# Designing a minibinder against RuvA

The target is the Holliday junction branch migration complex subunit RuvA, from Actinomycetota.

Target sequence: MIGSLRGTVLERFTPATVLLEVAGVGYLCTVTSATFAELEPTVSTFLHVHQHIREDAHTLFGFSTRVERDTFNVLIATHGIGPSMAMAILSTYSPTALVTVVTSGDTAALTVVPGVGKKTAERLMVELKSRLNLEGLSVVDPTDSVQSSAADVREALTALGYGTDEIRDTMRQLTNADNPETMLRDALALLGARRAG

Starting binder sequence: SLQERLLDFADELINMLTEFKAAAEGKDALLVEIYQNLIDKFREKRRQIAAGDEDAMRFLMKLGPAFYTLFSRIKANQ

Structure prediction before any mutation:
Amino acid sequence: MIGSLRGTVLERFTPATVLLEVAGVGYLCTVTSATFAELEPTVSTFLHVHQHIREDAHTLFGFSTRVERDTFNVLIATHGIGPSMAMAILSTYSPTALVTVVTSGDTAALTVVPGVGKKTAERLMVELKSRLNLEGLSVVDPTDSVQSSAADVREALTALGYGTDEIRDTMRQLTNADNPETMLRDALALLGARRAG
Amino acid sequence: SLQERLLDFADELINMLTEFKAAAEGKDALLVEIYQNLIDKFREKRRQIAAGDEDAMRFLMKLGPAFYTLFSRIKANQ
């Protein structure tokens, strides 16, 4: 089973296949539209790979991030979603954007994806919400299950428009590990004290 | 429609903040001020979304889930 590839792009083939040379061997990888645009010939890259095996074909699906590959695996495990539809979804929505669509319950946004009709979008929404509730369609940030309150506060501060460096410096000054309300209060108080900037 | 769902989502966020502000009154004046400022911010976003402002809709779509996750965690600790 091929799980990843590191190599140099030799060629690109429309609509979304790249020929990746790894130690003298060329691998054909199907990628998202965004990844295809980035992987110009001569570029060196690392792809996370899903090897799809059928009776008469083996297909490599390549992803720029582990989260994309993991989201692809969740999508193809969903009844009625094959690899082509999963790639269409990930070419339309990033994993983060897809989580937003699912969290908001916006079934109509799923019908924007080519080949996804109303019935498929409704079924997909139910399946993805179920997975989000049980395991999390974890987007994501590989960081820290140990400090999930801190991660939640950090994301909210980012959404409020604070810079990455000032958030990091502020969060380092906090001593409360597990109370999200106190963390938010203290972080905003510290950021407010720095407001001369 | 997407607009209607985003208005409902904004209302849910505002309702949680109003509840948090009420719980903090008489206990923590800084929290009351923080929650009031957040309520005002989301009310402004709601107004913009109701008027069809695409940037406000995009803001809530992309960044609203982070607030929902944080507020849900705060609520669970109460």

All structures and outcomes here are computed predictions, with no affinity measurements behind them.

## The contacts around the target's Glu181 and Arg185

What does D28L do to a binder loop whose Asp28 forms a salt bridge with the target's Arg185? Predicted affinity falls steeply, and the starting design remains the parent sequence, the one on which changes are made. The candidate cannot be placed reliably on the target, probably because leucine has no charge to pair with arginine.

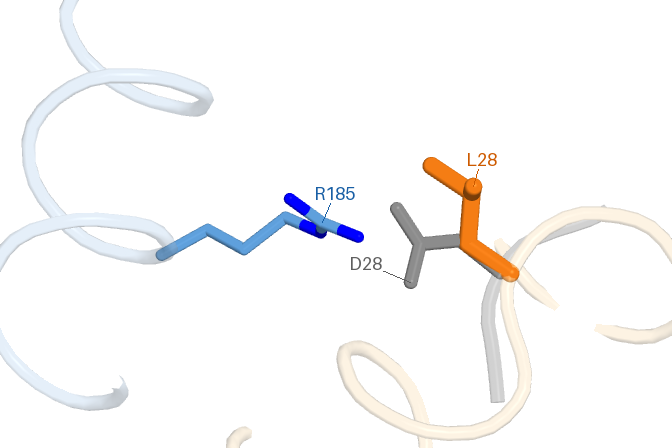
D28L is overlaid on the parent pose near target Arg185, with the old side chain gray, the new one orange and the target's residues blue. These views use one predicted model apiece and draw its polar contacts as dashes; some don't hold up in repeat predictions, and the text doesn't count them.

The binder's Leu31, in helix 2, rests against target Glu181 and Arg185, so how does L31F fare? The predicted loss of affinity is large, and the change is dropped. No dependable complex emerges, though a rigid ring may simply fit this space poorly.

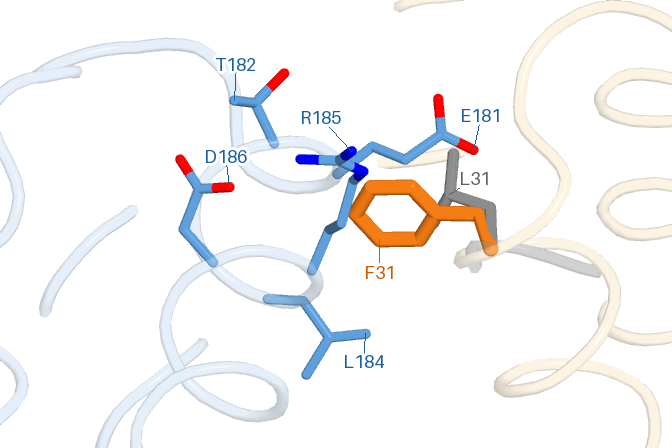
L31F is overlaid on the parent pose near target Glu181, Leu184 and Arg185.

What follows from I74R, where Ile74 of binder helix 3 touches target Pro180 and Glu181? Predicted affinity falls sharply, so isoleucine stays. The binding mode becomes uncertain. Arginine could in principle pair with glutamate, but this spot seems to prefer a compact nonpolar group.

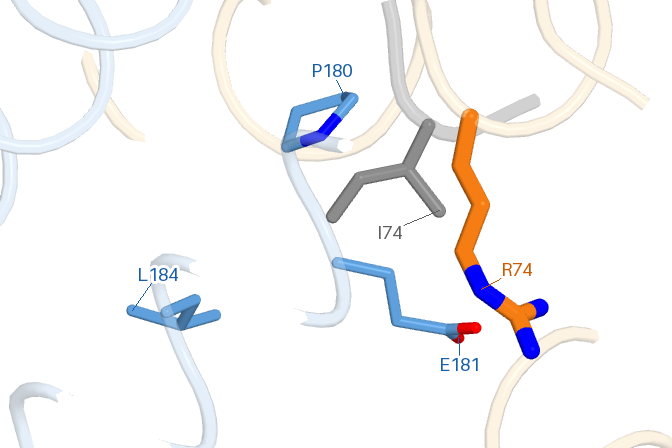
I74R is overlaid on the parent pose beside target Pro180, Glu181 and Leu184.

## From the target's Ala159 to Arg185

Does adding a hydroxyl through F59Y matter, given that binder Phe59 in helix 3 only grazes target Ala159? Predicted affinity rises, and this candidate becomes the parent sequence. Tyr59 makes a hydrogen bond to the backbone of Ala159, and the binder shifts on the target. Either could contribute, so the bond alone cannot take the credit.

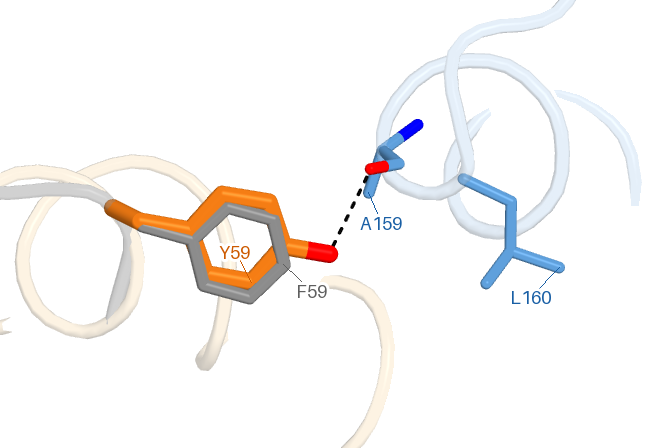
F59Y appears near target Ala159 and Leu160, with the earlier binder laid onto the new pose.

In this new parent, how does I74R affect the binder isoleucine's contact with target Pro180 and Glu181? Again predicted affinity falls a long way, and the change is discarded. With no trustworthy pose in either background, the trouble likely lies with arginine at this site.

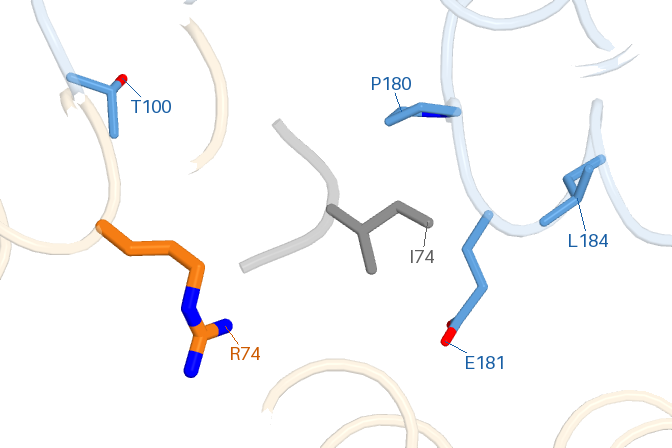
I74R is overlaid on the parent pose among target Thr100, Pro180, Glu181 and Leu184.

What if L31R puts a positive charge where binder Leu31 meets target Glu181 and Arg185? The result is a large fall in predicted affinity, and leucine is retained. No reliable arrangement is found. Repulsion from Arg185 is possible, but since phenylalanine also fares badly, leucine's size and shape may be what counts.

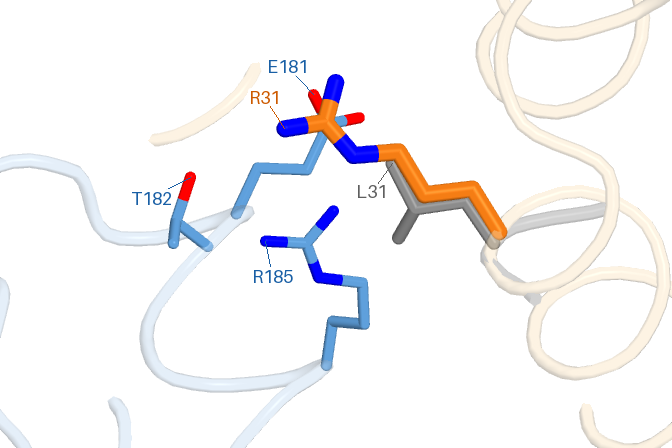
L31R is overlaid on the parent pose near target Glu181, Thr182 and Arg185.

## The surface from the target's Asp106 to Val112

Binder Met61, in helix 3, lies against target Val112, so what comes of M61Q? Predicted affinity rises, and the change is carried forward. Gln61 hydrogen-bonds to the backbone of Val112. Elsewhere, binder Phe9 meets target Ala109, while binder Glu12 touches target Asp106 and binder Tyr68 hydrogen-bonds to it. An amide can donate a hydrogen bond where methionine cannot, which may help seat this whole face.

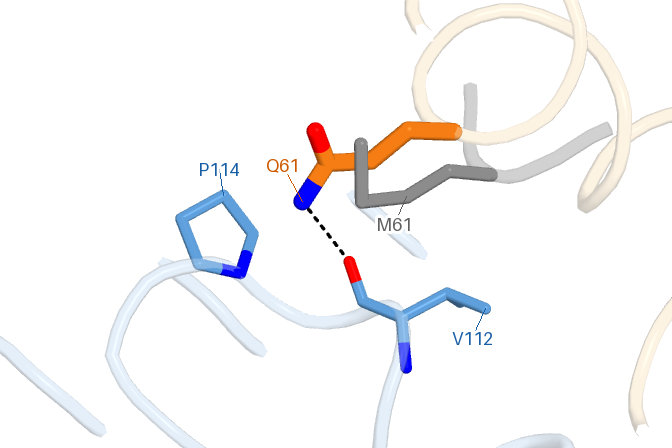
M61Q is shown with target Val112 and Pro114.

How does Q61V compare, replacing the binder glutamine bonded to the backbone of target Val112? Predicted affinity falls, and the parent keeps Gln61. Valine finds no lasting contact and the pose shifts, parting binder Arg5 from target Thr111 and binder Phe9 from target Ala109 and Val112. The position appears to reward both reach and a polar tip.

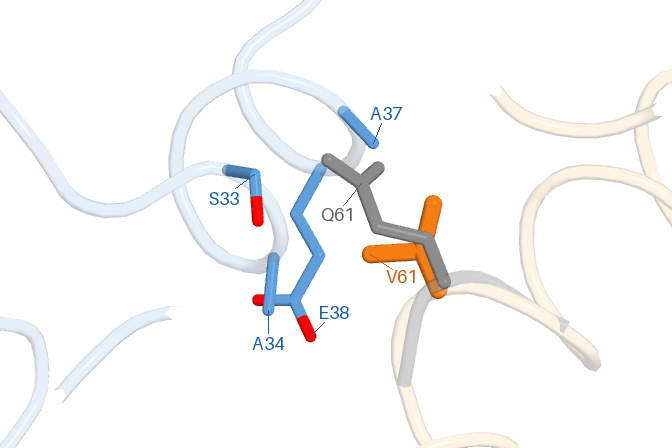
Q61V appears near target Ser33, Ala34, Ala37 and Glu38, with the earlier binder laid onto the new pose.

What happens with E12V, where Glu12 of binder helix 1 sits against target Asp106, another acid? Predicted affinity rises greatly, making this candidate the parent sequence. Val12 still touches Asp106. Binder Leu6 now reaches target Val112, binder Phe9 adds target Ala108, and binder Tyr68 hydrogen-bonds to the backbone of target Val101. Removing the repulsion between two negative charges probably lets the surfaces settle together.

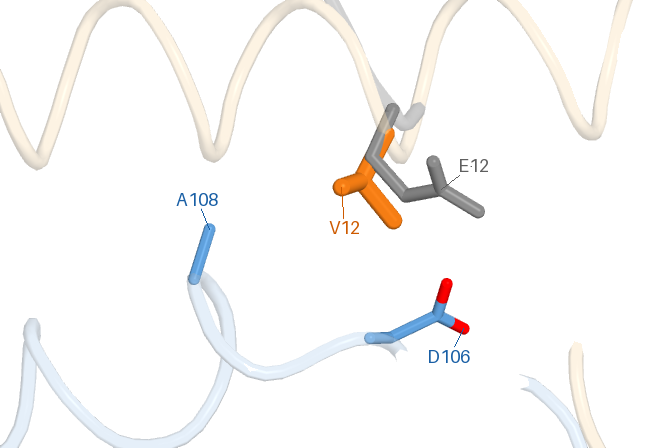
E12V is shown with target Asp106 and Ala108.

## Side chains along the binder's three helices

Can the target's Pro180 and Glu181, which both touch binder Ile74, distinguish the isomer introduced by I74L? Predicted affinity is about level, and the parent sequence stands. Leucine keeps both contacts, suggesting that nonpolar bulk matters more here than the position of the branch.

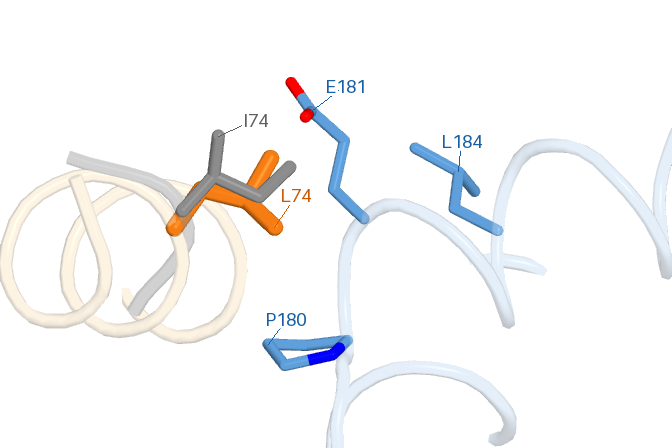
I74L is shown with target Pro180, Glu181 and Leu184.

Binder Phe9, in helix 1, spans target Ala108, Ala109 and Val112, so what does F9L bring? It brings a fall in predicted affinity and is set aside. Leucine holds Ala109 and Val112 but loses Ala108, presumably because it covers less of this nonpolar patch than the ring does.

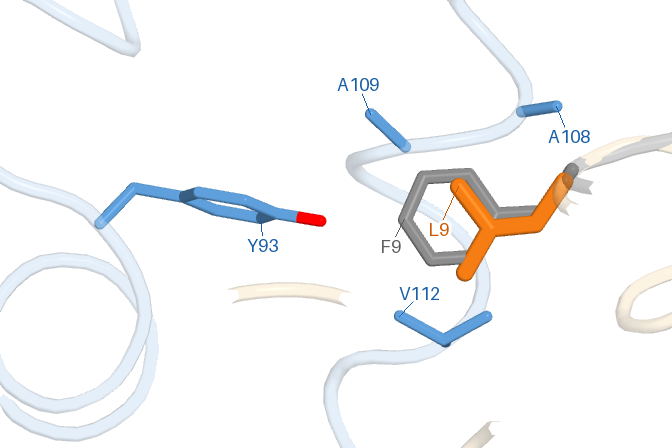
F9L is shown with target Tyr93, Ala108, Ala109 and Val112.

What is the effect of Y59M, which removes the binder tyrosine bonded to the backbone of target Ala159? Predicted affinity hardly moves, and Tyr59 stays. Methionine has no consistent partner on the target, so the hydrogen bond looks dispensable in this parent. The contacts do not explain why tyrosine outdoes phenylalanine earlier yet only matches methionine here.

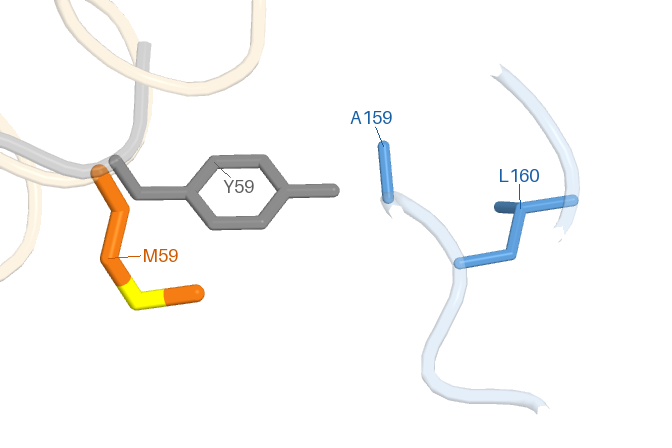
Y59M is shown with target Ala159 and Leu160.

How does R73Y fare in helix 3, where binder Arg73 forms a salt bridge with target Asp152 and touches target Ser148, Ser149 and Pro180? Predicted affinity falls, so arginine is kept. Tyrosine lies against target Ser145, Ser149 and Pro180, while binder Leu70 loses target Ala156. The missing charge pair is the likeliest cause, perhaps along with looser packing nearby.

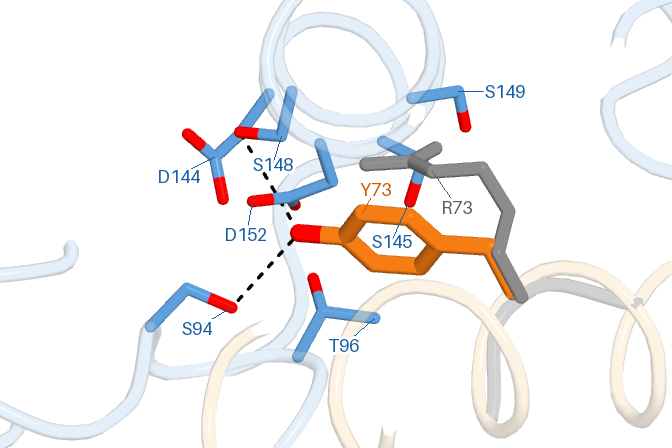
R73Y is shown with target residues including Ser145, Ser148, Ser149 and Asp152.

Binder Leu63, also in helix 3, leans on target Ala159, so does L63S make a difference? Predicted affinity is essentially unchanged, and the change is not adopted. Serine only brushes Ala159, which suggests that the leucine contact contributes little.

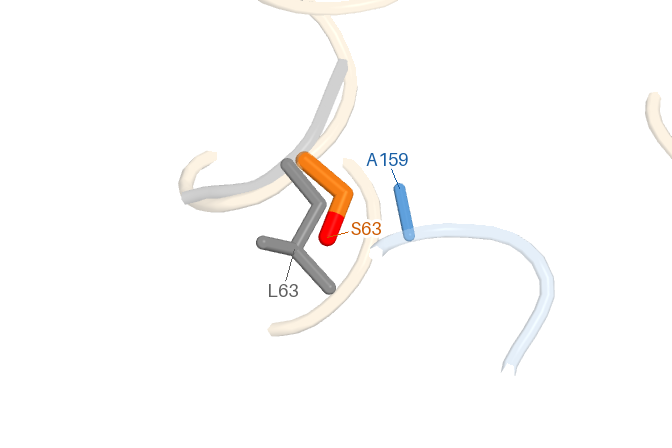
L63S is shown with target Ala159.

What about F9V, which puts a short branched side chain where binder Phe9 covers target Ala108, Ala109 and Val112? Predicted affinity falls heavily, and Phe9 remains. Valine touches Ala108 and Val112 but misses Ala109. Binder Pro65 gains a contact with target Val112, but binder Leu6 loses its own, and the hydrogen bonds from binder Arg5 and Gln61 to the target backbone disappear. The trend from phenylalanine through leucine to valine suggests that bulk here supports the surrounding contacts too.

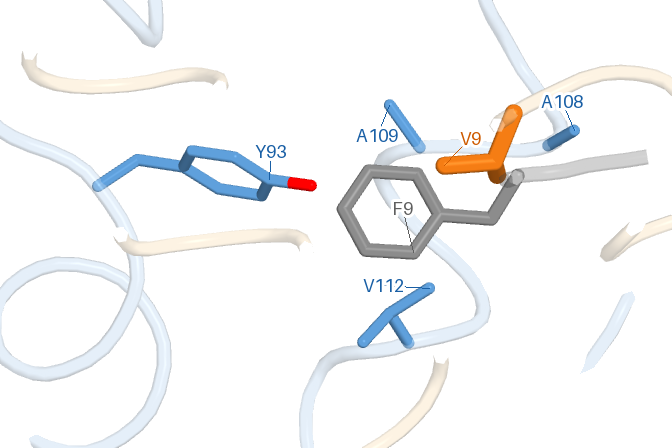
F9V is shown with target Tyr93, Ala108, Ala109 and Val112.

Where binder Ile74 meets target Pro180 and Glu181, how does the smaller, polar side chain of I74T behave? A steep fall in predicted affinity leaves the parent as it is. Threonine retains only Glu181. Binder Leu70 trades target Ala156 for Pro180, and binder Asn77 loses that proline. Together with the arginine and leucine candidates, this points to a need for a hydrocarbon side chain of about isoleucine's size.

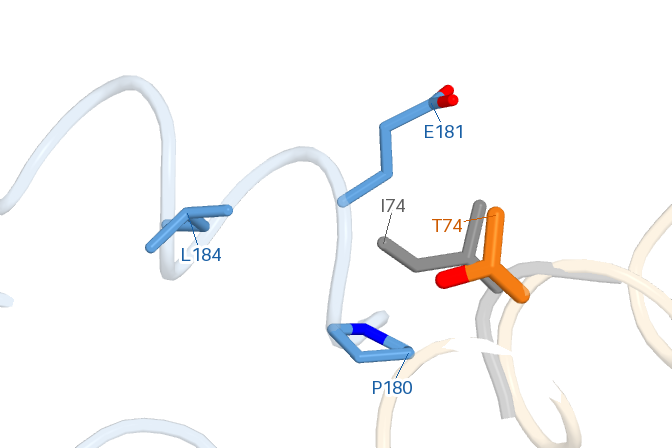
I74T is shown with target Pro180, Glu181 and Leu184.

What does reversing a charge with R5D do, when Arg5 of binder helix 1 touches target Thr111 and hydrogen-bonds to its backbone? Predicted affinity holds roughly steady, and the parent keeps arginine. Aspartate still touches Thr111 without the bond, and binder Leu6 loses target Val112. These contacts near the end of the helix seem to carry little weight.

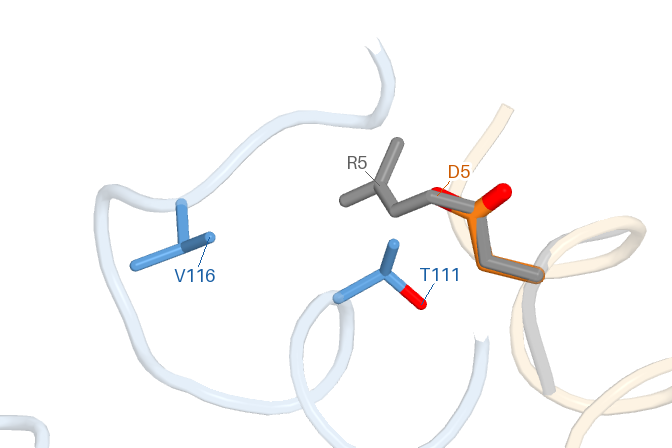
R5D is shown with target Thr111 and Val116.

Tyr35 of binder helix 2 rests on target Glu181 and hydrogen-bonds to it, so what follows from Y35N? There is little difference in predicted affinity, and tyrosine stays. Asparagine scarcely reaches Glu181. Water may satisfy the glutamate about as well as the tyrosine hydroxyl does.

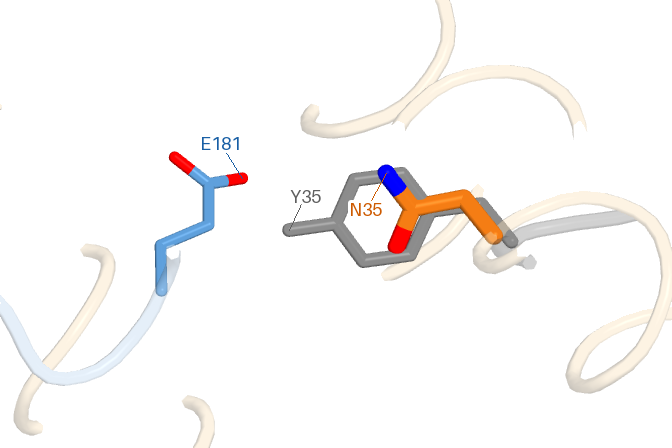
Y35N is shown with target Glu181.

## The whole interface

The best candidate overall carries F59Y, M61Q and E12V. Its predicted affinity is far above that of the starting design, and its interface is modelled with confidence.

Final binder sequence: SLQERLLDFADVLINMLTEFKAAAEGKDALLVEIYQNLIDKFREKRRQIAAGDEDAMRYLQKLGPAFYTLFSRIKANQ

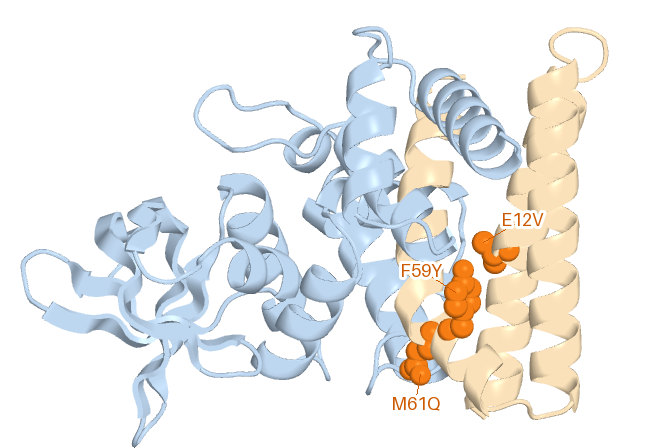
The final complex has the target in pale blue and the binder in pale orange, with the side chains from E12V, F59Y and M61Q as orange spheres.

The predictions favor a binder that holds two regions of RuvA. On the stretch from target Asp152 to Arg185, they favor medium-sized aliphatic side chains: leucine at binder position 31, and isoleucine or leucine at 74. Complementary charges accompany them, with binder Asp28 facing target Arg185 and binder Arg73 facing target Asp152.

On the stretch from target Asp106 to Val112, they favor a broad nonpolar ring at binder position 9, an uncharged residue such as valine at 12, and a glutamine at 61 that can reach the target backbone. Binder positions 5, 35, 59 and 63 look more forgiving, each tolerating the one replacement tried in the best design.

For predicted affinity, the things to avoid are an acid beside target Asp106, the loss of either salt bridge, a smaller side chain at binder position 9, valine at 61, phenylalanine or arginine at 31, and a charged or small polar residue at 74.